Engineer: The target is acyl CoA thioesterase II from Kitasatospora: MADTTSEFFAAAVALEPVAPEHFDLAFTAVTQPCPWPKAYGGDLVAQAAAAAMRSVGDGKALHSMHSYFMRPAEIGEPVRHEVELLRDGRGYATRQVRAYQRGKALYVCLANFAAGEPGGRYAAALPDPYADGLPGPEELPGSAAYLADREGGTMTGASKEYWSAGRSFDLRHVPGPLYLDVEGGRAPHQAVWVRPFDALRPVEGLSEAQRDAAALAYVCDYTILEPVLRVLGLAWARPGLVTASLDHAMWFHRPPGPGELDGWLLYAQRAVAAESGRGLGEGRFFTPDGVHLATVLQEGMIREGAGR

The starting minibinder is: MSERARRLHALANSLYLQIHKIQKQLLKAEREGAPEEEQRRIKDKLNRTGAEFRQTWREIEEEEAK

Every structure and binding outcome here is computed, not measured.

Does changing the binder's Arg54 to Ile and Trp57 to Met weaken binding?

Analyst: Yes, severely, the predictions say. On helix 2, Arg54 forms salt bridges with the target's Glu74 and Glu77 and hydrogen bonds to its Ile75 backbone, while Trp57 rests against its Pro37. The mutant has no reliable placement. Losing the charge and the ring could both matter.

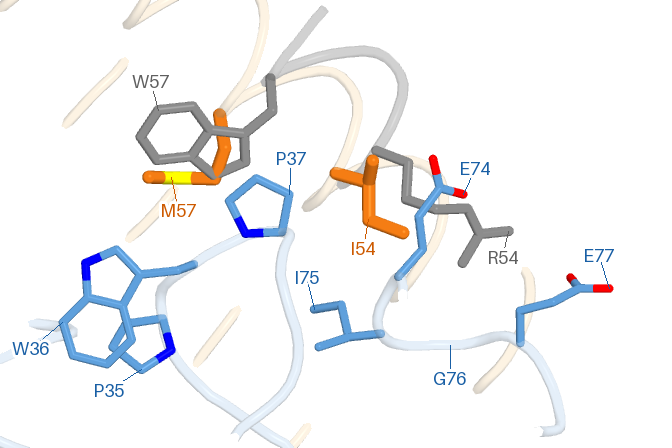
Arg54 to Ile and Trp57 to Met near the target's Pro37, Glu74 and Glu77, with old side chains gray, new ones orange and target residues blue. Dashes in these pictures mark polar contacts in a single prediction; only those that persist from model to model count as bonds in the text.

Engineer: How would binding shift if the binder took on Phe53 to Val?

Analyst: It would likely weaken greatly. Phe53, on helix 2, spans the target's Pro35, Trp36, Pro37 and Ile75. Valine reaches only Ile75, so it seems too small for this hydrophobic patch.

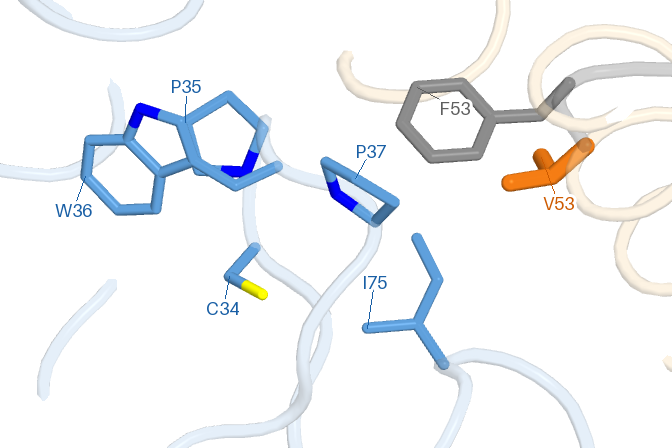
Phe53 to Val, with the target's Pro35, Trp36, Pro37 and Ile75.

Engineer: Is binding worse or better with Trp57 to Phe?

Analyst: Worse, as modelled. Phenylalanine keeps the target's Pro37 and adds Pro35 and Trp36, although the binder's Lys24 loses the target's Thr5. These contacts don't clearly explain the decline.

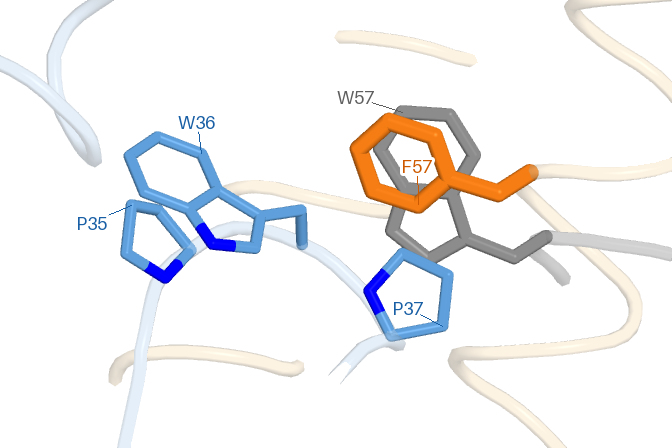
Trp57 to Phe, with the target's Pro35, Trp36 and Pro37.

Engineer: How would you characterise the impact of Lys24 to Gln with Trp57 to Tyr on the bound state?

Analyst: It is predicted to be strongly destabilised. Lys24, on helix 1, forms a salt bridge with the target's Asp3 and touches Thr5 and Phe8. Neutral glutamine keeps only Phe8, while tyrosine still meets the target's Pro37. The lost charge pair is a plausible cause, but the ring swap may contribute.

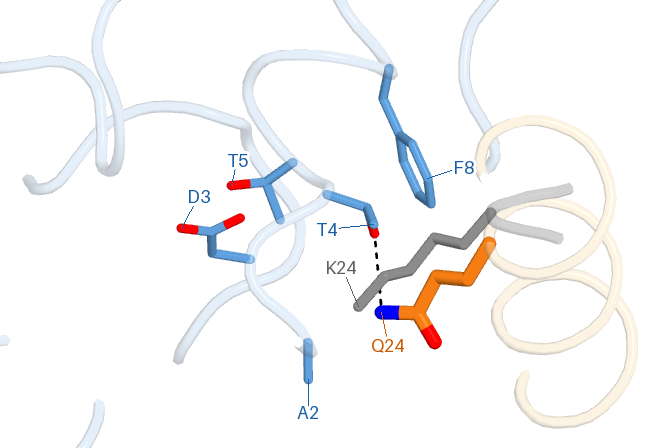
Lys24 to Gln, with the target's Asp3, Thr5 and Phe8.

Engineer: Is Asn13 to Ser with Trp57 to Gln an upgrade?

Analyst: No, a major predicted downgrade. Asn13, on helix 1, hydrogen bonds to the target's Thr156 and touches Ala158. Serine is shorter, and glutamine offers no ring to the target's Pro37. The mutant's position on the target is uncertain, and either change could be responsible.

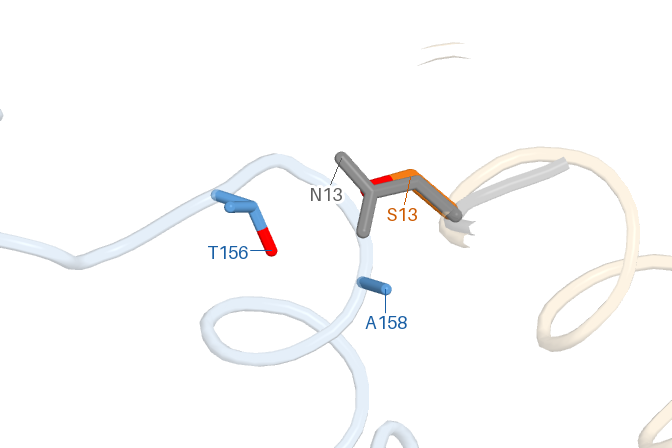
Asn13 to Ser, with the target's Thr156 and Ala158.

Engineer: Would Asn13 to Asp hurt the binder's grip?

Analyst: No, it is expected to improve it, and this becomes the best design so far. Aspartate keeps the hydrogen bond to the target's Thr156 and the contact with Ala158, while the binder's Lys24 settles against the target's Asp3. A carboxylate may accept that hydrogen bond better, though the near-identical contacts leave the reason open.

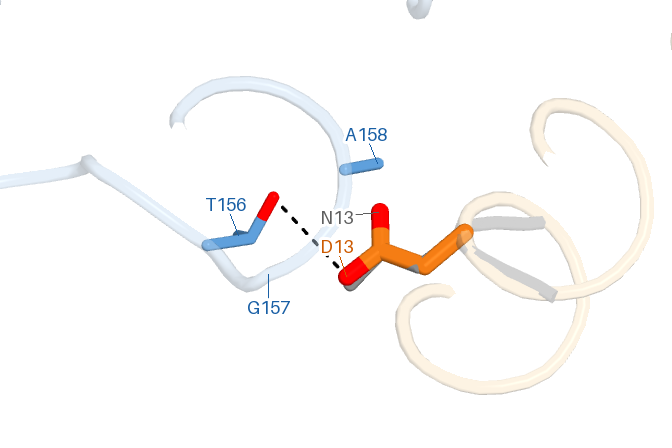
Asn13 to Asp, with the target's Thr156 and Ala158.

Engineer: Building on that design, does Asp13 to Thr with Arg54 to Trp weaken binding?

Analyst: Yes, sharply, in the prediction. Threonine lies against the target's Gly157 and Ala158 without bonding to Thr156. Tryptophan keeps the Ile75 backbone bond and touches Pro37, but gives up the salt bridges to Glu74 and Glu77. The binder's Tyr16 and Trp57 gain contacts, apparently too little to offset those polar losses.

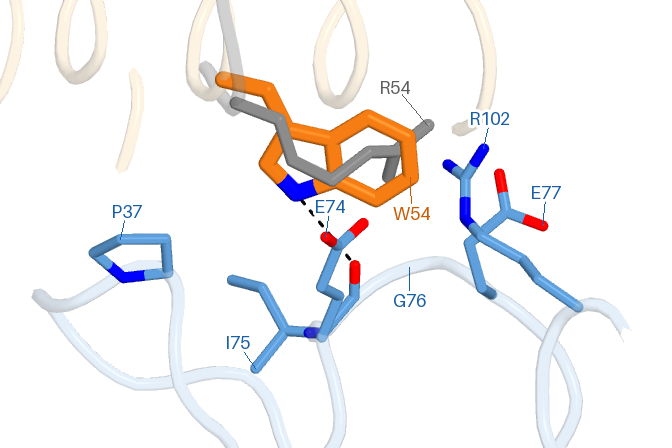
Arg54 to Trp, with the target's Pro37, Glu74, Ile75 and Glu77.

Engineer: How would binding shift with Glu64 to Ile?

Analyst: It would likely weaken. Neither residue makes lasting contact with the target from this end of helix 2. The binder's Lys24 loses its close fit against the target's Asp3, but nothing local explains the result.

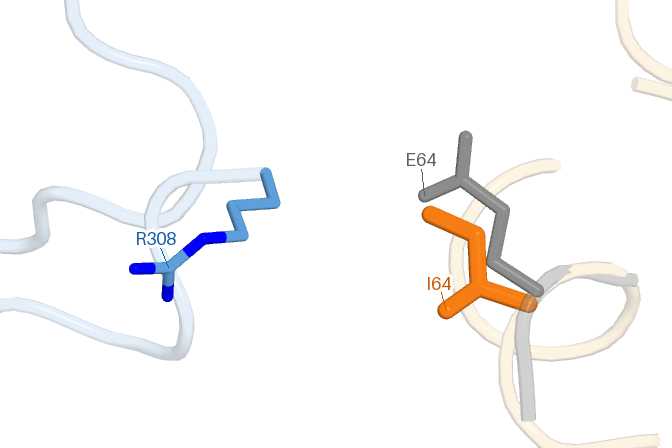
Glu64 to Ile, with the target's Arg308.

Engineer: Is binding worse or better with Asp13 to Tyr and Leu17 to Asp?

Analyst: Worse, by prediction. Tyrosine trades the hydrogen bond with the target's Thr156 for one with Glu161. Leu17, on helix 1, lies against that same glutamate, so aspartate brings like charges together. Repulsion and the lost Thr156 bond may both count, despite new contacts from the binder's His20, Gln23 and Lys43.

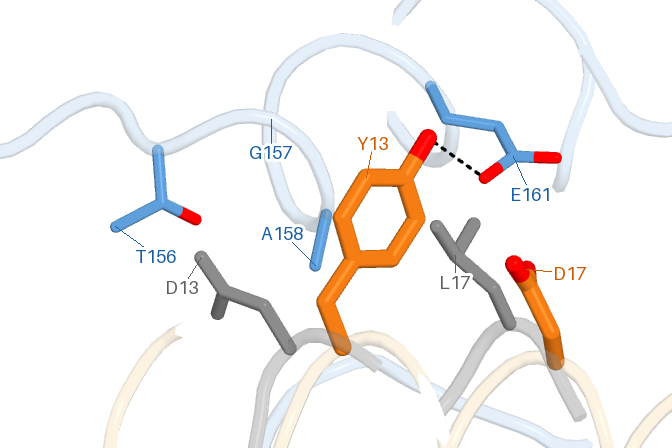
Asp13 to Tyr and Leu17 to Asp, with the target's Thr156 and Glu161.

Engineer: What does Tyr16 to Asn do to the bound state?

Analyst: It greatly destabilises the modelled complex. From helix 1, Tyr16 nestles among the target's Pro33, Cys34, Pro35, Ala158 and Tyr162. With small, polar asparagine, no dependable binding arrangement emerges, suggesting that the ring anchors the binder in this largely nonpolar site.

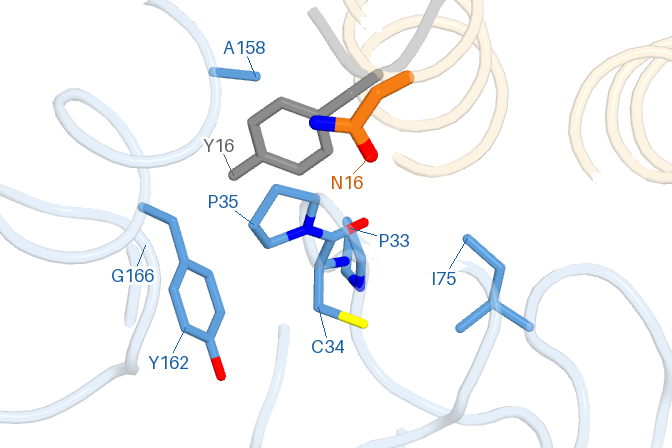
Tyr16 to Asn, with the target's Pro33, Cys34, Pro35, Ala158 and Tyr162.

Engineer: Is Asp13 to Asn with Lys24 to Val an upgrade?

Analyst: No, a predicted downgrade. The restored asparagine touches the target's Thr156, this time without a hydrogen bond. Valine keeps Phe8 but cannot form lysine's salt bridge with Asp3. Asparagine alone already fared worse than aspartate, so valine's share is unclear.

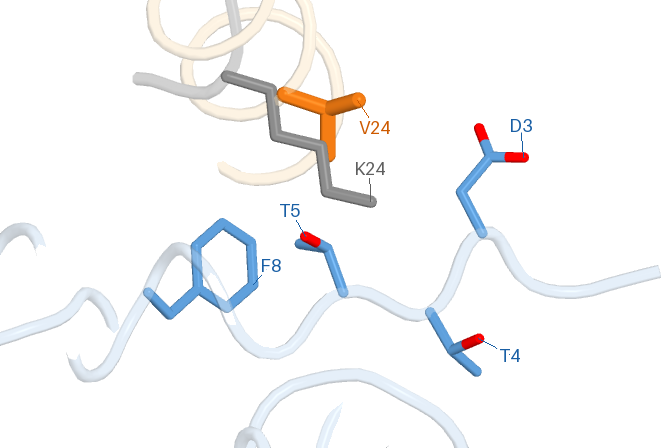
Lys24 to Val, with the target's Asp3 and Phe8.

Engineer: Would Leu27 to Arg hurt the binder's grip?

Analyst: Yes, it is expected to weaken it greatly. Leu27, on helix 1, fits against Glu7, Phe8 and Ala11 in a target helix. Arginine only grazes Glu7. Even with an acid nearby, this spot seems to need hydrophobic packing.

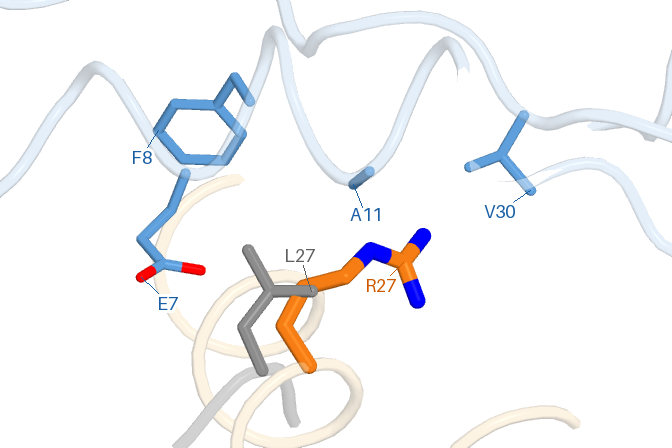
Leu27 to Arg, with the target's Glu7, Phe8 and Ala11.

Engineer: Does Arg31 to Gln with Gly50 to Leu weaken binding?

Analyst: No, it is predicted to strengthen it, giving the best design so far. Arg31, on helix 1, pairs with the target's Glu7 but sits near its positive Arg201. Glutamine hydrogen bonds to Arg201 instead, and the binder's Lys24 takes up the Glu7 salt bridge. On helix 2, leucine reaches the target's Ile75 and Gly76, where glycine had no stable contact. The binder's His20 also leaves the target's Phe8 and bonds to the Asp3 backbone. Reduced repulsion and added packing may both help, but their effects can't be separated.

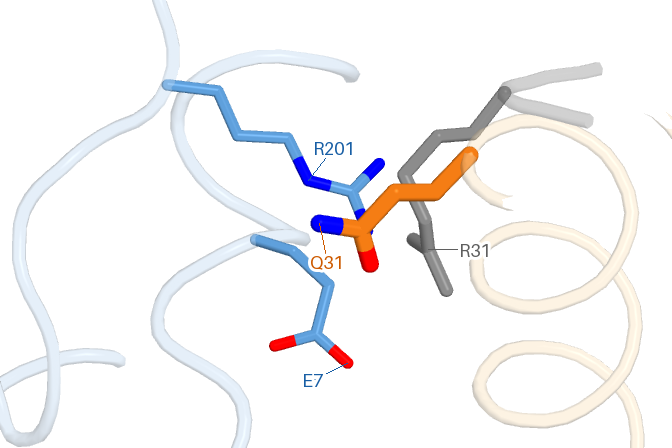
Arg31 to Gln, with the target's Glu7 and Arg201.

Engineer: How would binding shift if that design took on Lys24 to Glu?

Analyst: It would likely weaken. Lysine pairs with the target's Glu7, bonds to the Thr4 backbone and lies against Asp3 and Phe8. Glutamate merely brushes Asp3 and Phe8, and the binder's His20 and Gln31 lose their hydrogen bonds. A negative charge probably suits this acidic stretch poorly.

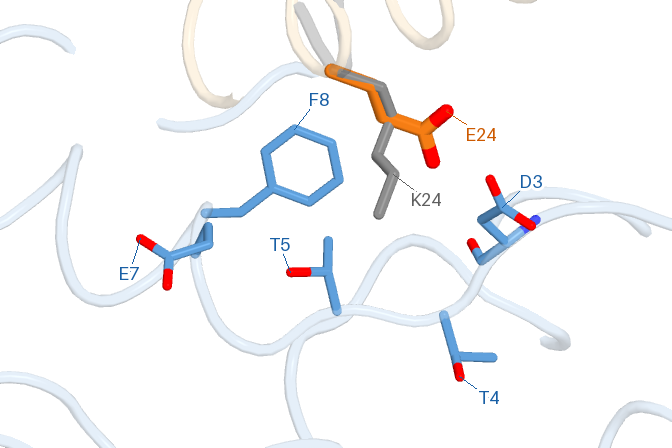
Lys24 to Glu, with the target's Asp3, Thr4, Glu7 and Phe8.

Engineer: Which design comes out best overall?

Analyst: The one carrying Asn13 to Asp, Arg31 to Gln and Gly50 to Leu, with a confidently modelled interface and far better predicted binding than the start: MSERARRLHALADSLYLQIHKIQKQLLKAEQEGAPEEEQRRIKDKLNRTLAEFRQTWREIEEEEAK

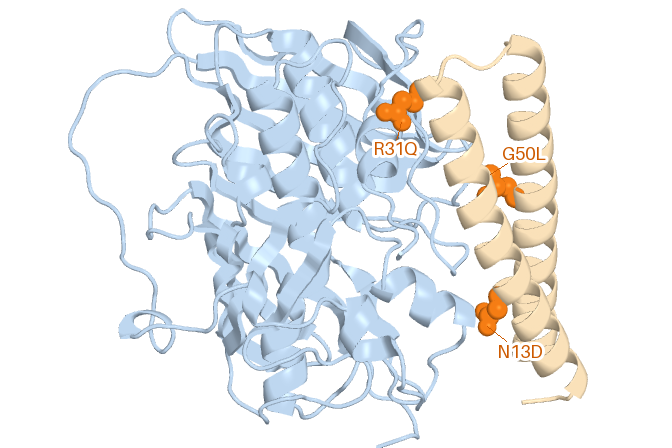
The final complex, with the target pale blue, the binder pale orange and side chains that differ from the start as orange spheres.

Engineer: What does this target want from a binder?

Analyst: The predictions favor aromatic rings against its proline-rich loop from Pro33 to Pro37, supplied by the binder's Tyr16, Phe53 and Trp57. They also favor the binder's Leu27 against the target's Phe8 and Ala11, and Asp13 bonding to the target's Thr156.

Positive side chains appear to suit the target's acidic patches, with Lys24 near its Asp3 and Glu7, and Arg54 near its Glu74 and Glu77. Neutral Gln31 beside the target's Arg201 and hydrophobic Leu50 beside its Ile75 are favored as a pair.

The predictions argue against shrinking the binder's aromatic anchors, putting arginine at position 27 or an acid at 24, and swapping Glu64 for isoleucine. An acid at 17 is also suspect, though it appears only alongside another change.